Designing a two-helix binder for an OB-fold protein from Clavibacter

A phenylalanine sits at the heart of the greasy part of this site. It lies on a strand of the OB-fold nucleic acid binding domain-containing protein from Clavibacter, with acidic residues close by, so a binder here has to satisfy both oil and charge. The starting binder was a minibinder of 80 residues, with most of its contacts on its first helix. Structures and outcomes alike were computed: each result below is a forecast of how binding would change, and nothing was measured.

Target sequence: SYFTPNMYAYNLSFAGQQFNYSAAELDILQMEVTDHVLESYRPMLDELGVIPASQLLEVRSGSEVVVAGIRIATQTPPMRSGKRVVFISLDDGTGCSDSTFFDEAQQKAGPMLFGTRLLVIRGRTRRTGERGVSIQAEDAWDLKEMWARWQDARRQGDAAGGPDGIDDAAQVA

Starting binder sequence: PSIEEMKGAIVFELLKILYPLRMESATLRFTKILLYWMLEEADGEDKEKIREMIEANEKAQEAVAKRMKETEELKKLVES

Co-folded model of the target and the binder:
């Protein structure tokens, strides 16, 4: 909820600290002390053409983009219209990308949409007011699973049996 | 502990401050999307109230962004 960050800041600043980070979150923060966690995956992310979050406003609205990052927020607001929506925000070290998943994209991504911390998301950009941009998501993948398949393909080195996992991630809609 | 270990510990504490701010910023951005959707369906007097909520939301986003920038600048100073 929108009160959670204020509670953290209040507890951190004025009362004895109560840090409710999970062990996985603390591990990610600890890695970020030296470098953002995404840097470990940079060769694959570059091959996929991932756009840094800081550059999303410079891309023409309606453009197909791929983003990656650490999930920092997920919301599934109740909607009177009956439409289902999932909002996911990712941090990639340059900023945050915001994605909106409607029913079709939710079904394509399946249960991993809620269970993974590192994500790759593909979709089209949409302006949200004068200074905002979001992504209408079309697909999402578990970044670590993509990385494992990418590494396996490269260890095999065979063009005929090539990087099928990369082709799936880059081309699957 | 070495100076580098102490710098790392301070950076870690700053990151623990930054992540809740990033979460709050994202929540405010999602709320703005919902407010625009409500605006599309509203009429008359309700539209004007929703526009006021959007303006307040934008000011809150600016305040959070300022705190994030200050914390990032402190982090860079510690790292230097």
């Amino acid at each position: 909820s929108y009160f959670t960050p204020n509670m953290y800041a209040y507890n951190l600043s004025f009362a004895g600290q109560q840090f409710n980070y999970s062990a996985a979150e603390l591990d990610i923060l600890q890695m970020e002390v030296t470098d953002h966690v995404l840097e470990s995956y940079r060769p694959m992310l570059d091959e996929l053409g991932v756009i840094p979050a800081s550059q999303l406003l410079e891309v023409r609205s309606g453009s197909e983009v791929v983003v990656a990052g650490i999930r920092i927020a997920t919301q599934t607001p109740p909607m009177r219209s009956g439409k289902r929506v999932v909002f996911i925000s990712l941090d990639d070290g340059t900023g945050c990308s915001d994605s909106t998943f409607f029913d079709e994209a939710q079904q394509k991504a399946g249960p991993m949409l809620f269970g993974t911390r590192l994500l790759v998301i593909r979709g089209r950009t949409r302006r949200t007011g004068e200074r905002g941009v979001s992504i209408q998501a079309e697909d999402a993948w578990d970044l670590k699973e993509m990385w494992a398949r990418w590494q396996d393909a490269r260890r095999q080195g065979d063009a005929a049996g090539g990087p099928d996992g990369i082709d799936d991630a880059a081309q699957v809609a | 502990p070495s100076i580098e270990e102490m710098k790392g510990a301070i950076v870690f504490e700053l990151l623990k401050i930054l992540y809740p701010l990033r979460m709050e910023s994202a929540t405010l951005r999602f709320t703005k999307i919902l407010l625009y959707w409500m605006l599309e369906e509203a009429d008359g007097e309700d539209k004007e109230k929703i526009r006021e909520m959007i303006e307040a939301n934008e000011k809150a986003q600016e305040a959070v962004a300022k705190r994030m920038k200050e914390t990032e600048e402190l982090k860079k100073l510690v790292e230097s």

The phenylalanine is the target's Phe87. In the starting model, the binder's Phe30, Ile33, Leu34 and Trp37 all packed against it. Elsewhere on helix 1, the binder's Phe12 and Leu15 covered the target's Leu29 and Val33. Binder Arg22 paired with target Glu32 and Asp91, and binder Arg29 with target Asp98. Each mutant below was built on the template, meaning the best design up to that point.

The first mutant was p.Thr27Ala/Glu79Arg, one change on helix 1 and one near the end of helix 2. In simulations of the complex with the target, it was predicted to bind more favorably than the starting design, and both mutations were carried forward. Residue 27 made only slight contact with target Gln75 before and after. Glu79 had merely grazed target Val33, whereas Arg79 hydrogen-bonded to the backbone of Glu32 and Val33. A positive side chain probably suits the neighborhood of acidic Glu32 better, though the binder also shifted and the two mutations were not separated.

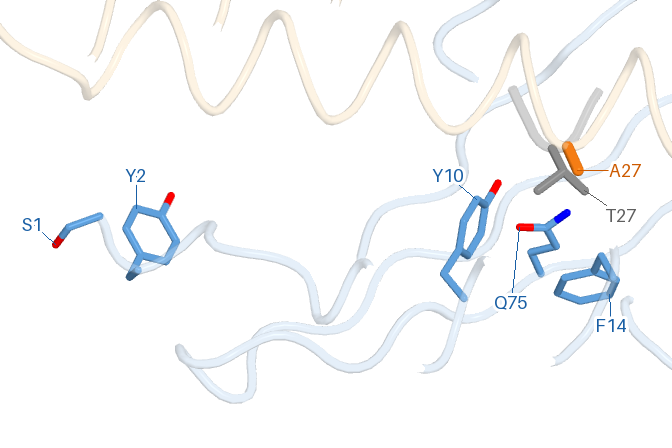
Binder p.Thr27Ala, with the old side chain in gray, the new one in orange and target residues including Phe14 and Gln75 in blue. Each close-up shows one of several predicted models, with close polar atoms joined by dashes; a bond that most other predictions lack is treated as absent in the text.

Next came p.Phe12Val/Ala27Leu/Trp37Glu, all on helix 1. In this mutant, the binder's predicted hold on the target was far weaker, and the template stayed. Trp37 had packed on target Met79, Val85, Phe87, Thr100 and Phe102; Glu37 swapped all that for a salt bridge with Arg126. Val12 kept only a light touch on Val33, while Leu27 packed on Gln75. Placing a charge where a large aromatic had covered a greasy patch is a likely part of the cost, but three mutations share the result.

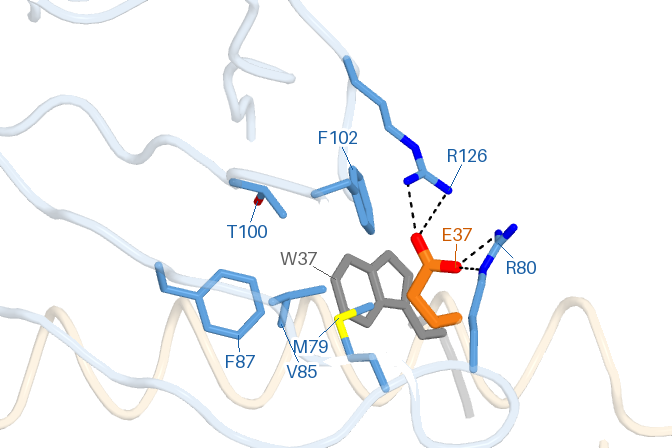
Binder p.Trp37Glu beside target Met79, Val85, Phe87, Phe102 and Arg126.

The third mutant, p.Lys16Phe/Phe30Leu, changed two more helix 1 positions. Its predicted affinity, set against the template, came out far behind, so neither mutation was kept. Lys16 had packed on target Tyr21 and hydrogen-bonded to it through its own backbone; Phe16 had no steady contact. Leu30 still packed on Gln75 and Phe87 and added Pro77, but lost Ile88, Ser89 and Asp98. The lost contacts at both positions may have contributed, and the pair cannot be untangled.

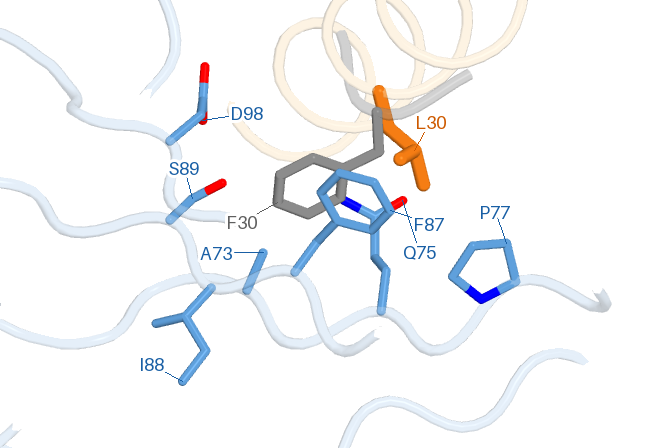
Binder p.Phe30Leu beside target Gln75, Pro77, Phe87 and Asp98.

The binder was then changed by p.Met23Gln/Met38Leu, again on helix 1. What followed for predicted binding was no clear net effect, and the template was retained. Met23 had packed on target Phe19; Gln23 kept that contact, packed on Ile72 and hydrogen-bonded to the Ile72 backbone. Leu38 packed on Pro5 and Met7, where Met38 had only brushed Phe3. The extra contacts brought no visible gain, and the model does not show why.

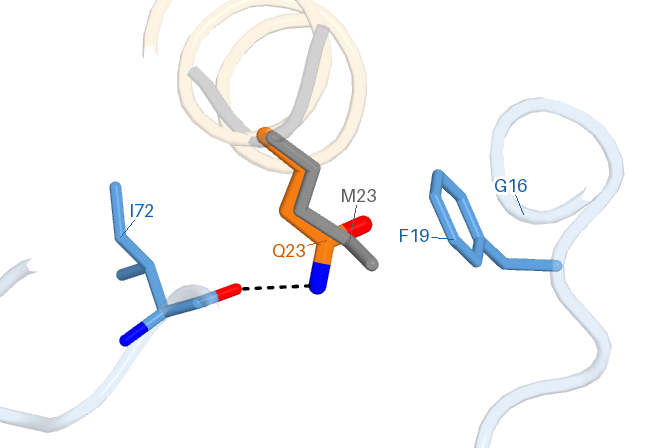
Binder p.Met23Gln beside target Gly16, Phe19 and Ile72.

The next mutant was p.Lys32Leu/Glu62Gln, with one mutation on each helix. In simulations of the complex, it was predicted to bind about as favorably as the template, which was left unchanged. Lys32 and Leu32 both packed on target Thr128, and residue 62 had no steady target contact in either form. With the contacts so well preserved, an even result is unsurprising.

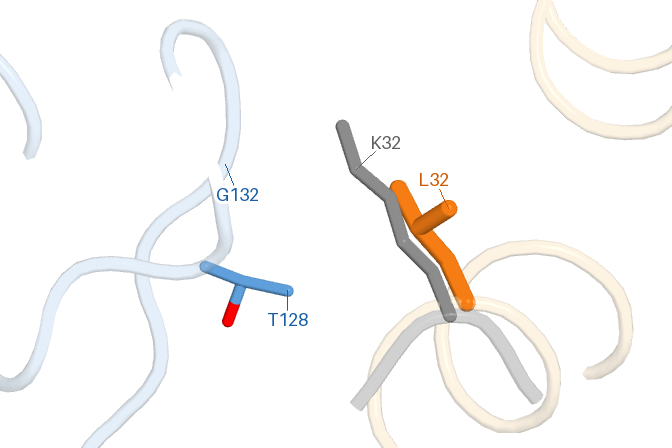
Binder p.Lys32Leu beside target Thr128 and Gly132.

Then p.Phe12Arg/Leu15Thr/Lys16Tyr altered three nearby helix 1 positions. In this mutant, the predicted hold on the target was far weaker, and all three mutations were dropped. Phe12 had packed on Leu29, Gln30 and Val33, but Arg12 held nothing steadily. Leu15 gave up Leu29, Glu32 and Val33, leaving Thr15 against Ile28. Tyr16 lost both the packing and the backbone hydrogen bond to Tyr21. Polar side chains probably make poor replacements over this greasy patch, although the share of each mutation is unknown.

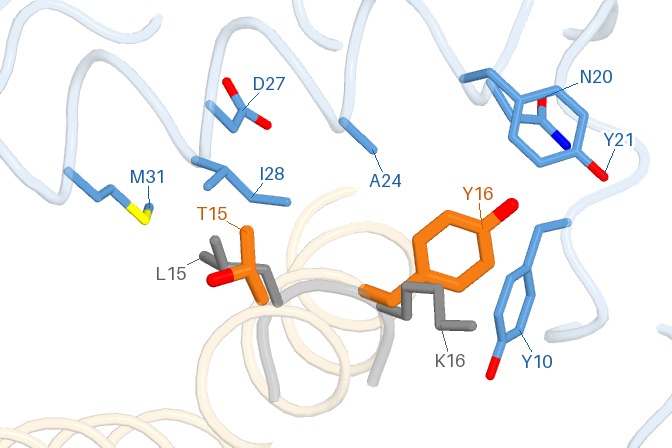
Binder p.Leu15Thr/Lys16Tyr beside target Tyr21 and Ile28, with the old binder laid onto the new pose.

The seventh mutant, p.Phe12Leu/Phe30Thr, replaced two helix 1 aromatics. Its predicted affinity came out ahead of the template, and both mutations were carried forward. Leu12 kept the packing on Leu29, Gln30 and Val33. Thr30 gave up Ile88, Ser89 and Asp98, but still packed on Gln75 and Phe87 and gained a hydrogen bond to Gln75. That polar match may have repaid the lost surface, though the two mutations were tested only together.

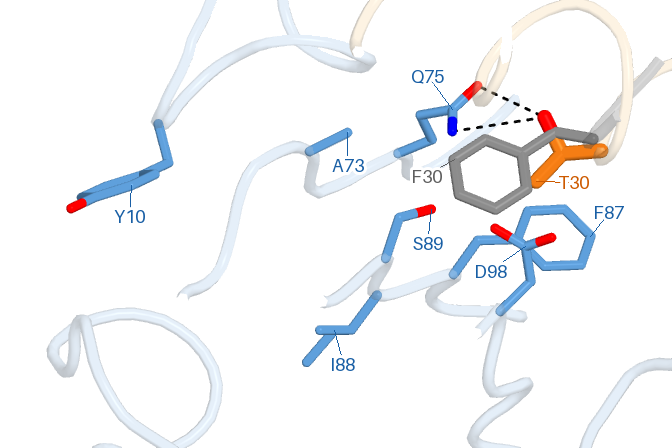
Binder p.Phe30Thr beside target Gln75, Phe87, Ser89 and Asp98.

The binder was next changed by p.Leu12Phe/Pro20Asp, the first of which restored the original Phe12. What followed was a large predicted impairment, and the template kept Leu12 and Pro20. Phe12 now packed only on Gln30. Pro20 had packed on target Phe14 and Phe19, while Asp20 had no steady contact. A charged residue is a likely misfit beside two phenylalanines, but the binder also shifted, so the blame stays shared.

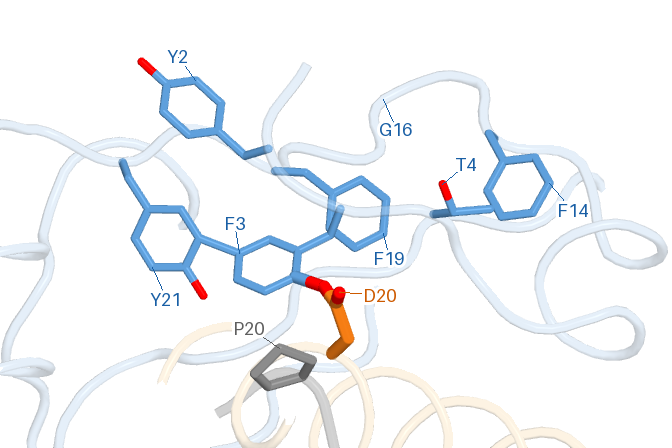
Binder p.Pro20Asp beside target Phe14, Phe19 and Tyr21.

Mutant nine was p.Tyr19Met/Met38Leu/Glu62Asp, spanning both helices. In simulations of the complex, its predicted binding was more favorable than the template's, and all three mutations were carried forward. Met19 kept the packing on Leu29 and Ile72 but lost Tyr19's hydrogen bond to Glu32. Residue 38 had no steady contact either way. Asp62 formed a salt bridge with target Arg131 that Glu62 had lacked; this pairing of opposite charges may have helped, even as binder Glu72 drew close to acidic Glu32 and Asp91.

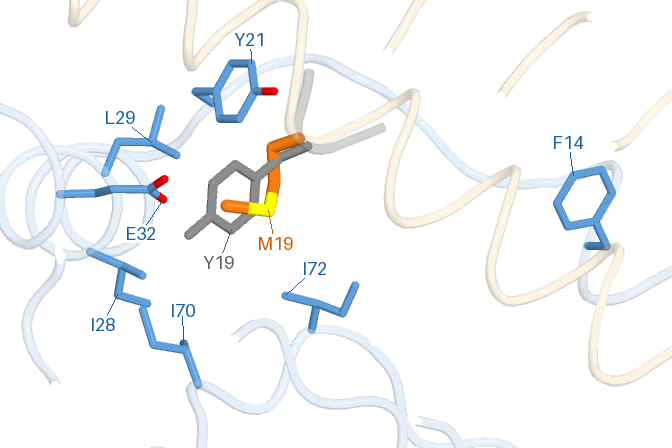
Binder p.Tyr19Met beside target Leu29, Glu32 and Ile72.

After that, p.Leu12Ile/Asp62Trp changed one position on each helix. In this mutant, the predicted hold on the target was weaker, and the template was kept. Ile12 still packed on Val33 but lost Leu29. Trp62 had no steady contact, so the salt bridge to Arg131 was gone. Losing that charge pair is a plausible cost, alongside the thinner packing at 12.

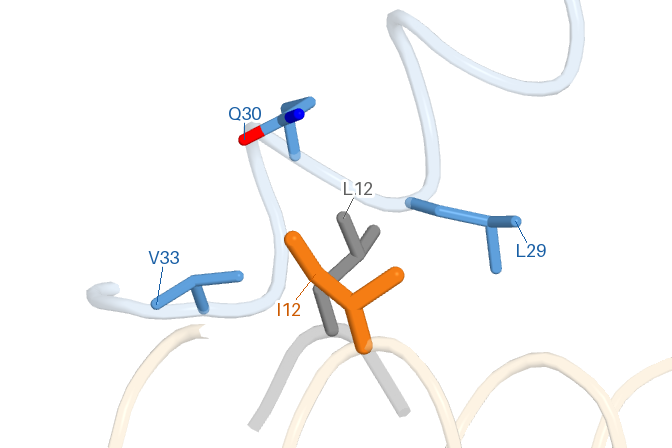
Binder p.Leu12Ile beside target Leu29, Gln30 and Val33.

The eleventh mutant was p.Pro20Asn/Glu24Leu/Arg79Tyr. Its predicted affinity came out behind the template, and none of the mutations was kept. Asn20 packed on Tyr21, which Pro20 had only grazed, and residue 24 had no steady contact in either form. Tyr79 lost Arg79's hydrogen bonds to the backbone of Glu32 and Val33. Removing the positive charge near Glu32 probably hurt, but the binder shifted as well.

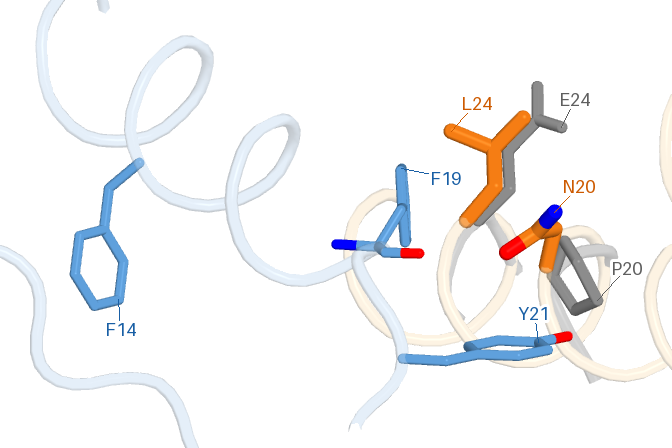
Binder p.Pro20Asn/Glu24Leu beside target Phe14, Phe19 and Tyr21.

The binder was then changed by p.Met23Gln/Ala27Gln. What followed for predicted binding was little or no net effect, and the template stayed. Gln23 hydrogen-bonded to the Ile72 backbone, where Met23 had made only slight contact. Gln27 packed on Phe14 and hydrogen-bonded to Tyr10 through its own backbone. As before at position 23, new polar contacts did not translate into a predicted gain.

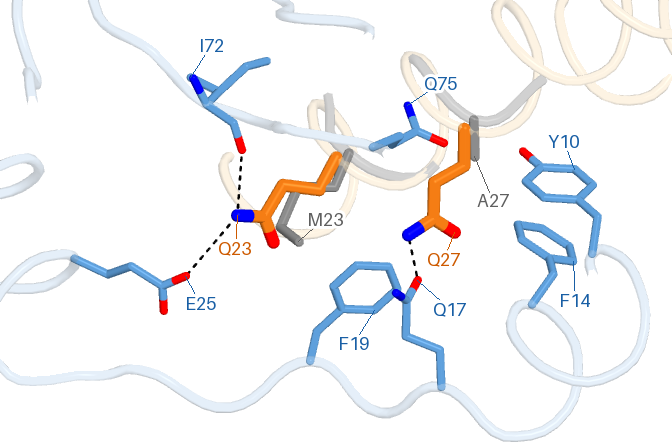
Binder p.Met23Gln/Ala27Gln beside target Tyr10, Phe14, Ile72 and Gln75.

Next was p.Lys16Phe/Glu24Ser, both on helix 1. In simulations of the complex, it was predicted to bind far less favorably than the template, which was retained. Phe16 still packed on Tyr21, but the backbone hydrogen bond was lost. Residue 24 touched nothing steadily before or after. The binder shifted, and Met19 lost Ile72 while Lys32 lost Thr128. Packing on Tyr21 alone was apparently not enough.

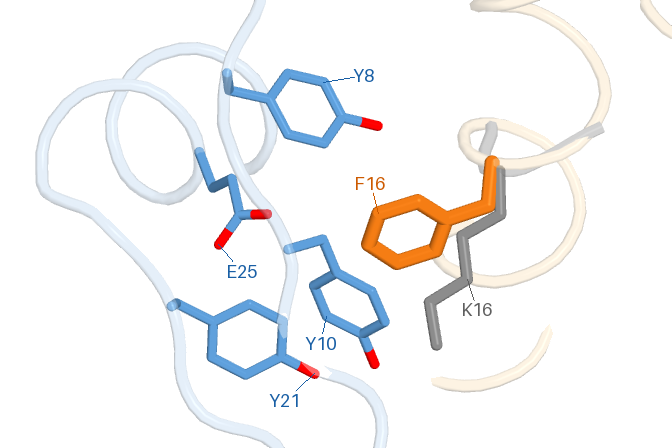
Binder p.Lys16Phe beside target Tyr10, Tyr21 and Glu25, with the old binder laid onto the new pose.

Three helix 1 positions changed in p.Lys16Glu/Arg29Asp/Leu34Val. In this mutant, the predicted hold on the target was far weaker, and the template stood. Glu16 barely met Tyr21, and the backbone hydrogen bond vanished. Arg29 had formed a salt bridge with target Asp98; Asp29 put two negative charges close together. Val34 kept Phe87 but lost Pro77. Charge repulsion at 29 is a likely contributor, without being the proven cause.

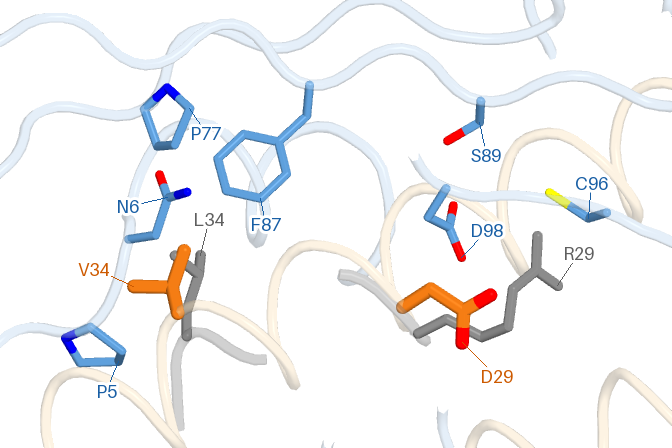
Binder p.Arg29Asp/Leu34Val beside target Pro77, Phe87 and Asp98.

Another helix 1 pair followed, p.Met23Phe/Glu41Lys. Its predicted affinity came out far behind the template, and neither mutation was adopted. Phe23 packed on Ala73, where Met23 had lightly touched Ile72, and residue 41 had no steady contact in either form. These contacts do not explain so large a loss.

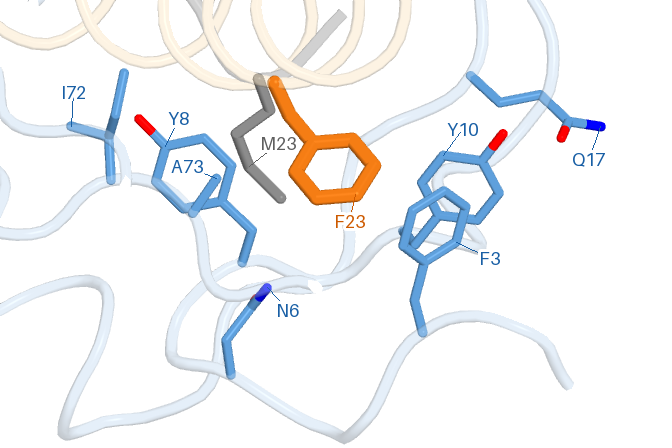
Binder p.Met23Phe beside target Tyr8, Ile72 and Ala73.

The best design was therefore the ninth mutant, which combined Leu12, Met19, Ala27, Thr30, Leu38, Asp62 and Arg79. It was predicted to bind far better than the starting binder.

Final binder sequence: PSIEEMKGAIVLELLKILMPLRMESAALRTTKILLYWLLEEADGEDKEKIREMIEANEKAQDAVAKRMKETEELKKLVRS

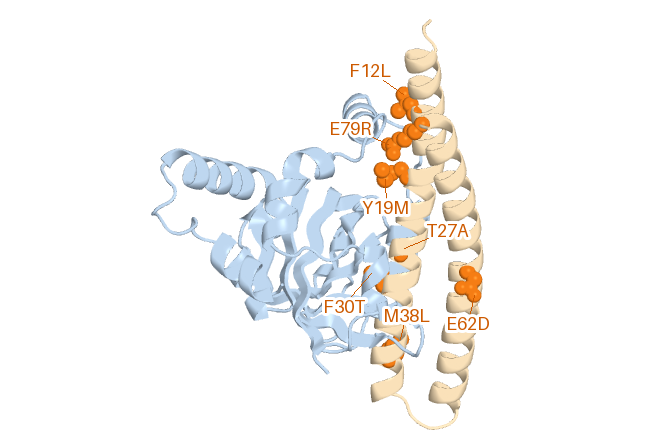
The whole final complex, with the target in pale blue, the binder in pale orange and side chains that differ from the start as orange spheres.

What does this target want from a binder? The predictions favor a greasy stripe on helix 1. Leu12 and Leu15 cover Leu29 and Val33, Met19 reaches Leu29 and Ile72, and Leu34 and Trp37 pack around Phe87. At position 12, leucine appeared in the better designs, while valine, arginine, isoleucine and a return to phenylalanine all appeared in losing ones, always with other mutations. Position 30 seems to suit a small polar threonine that can hydrogen-bond to Gln75.

Charge matters around that stripe. The predictions favor positive side chains facing the target's acids, with Arg29 at Asp98, Arg79 by Glu32, and Arg22, never varied, at Glu32 and Asp91. On helix 2, Asp62 seems to suit Arg131. Lys16 looks worth keeping, since phenylalanine, tyrosine and glutamate each came with a large predicted loss and a lost backbone hydrogen bond to Tyr21, though always in company. Pro20 also looks safer left alone, with the same caution. Positions 23 and 32 seem more forgiving: glutamine at 23 and leucine at 32 were roughly neutral, but phenylalanine at 23 came with a large predicted loss. Above all, the predictions lean against negative charge near Phe87 or beside Asp98, and against polar replacements over Leu29 and Val33, even though none of these changes was tested alone.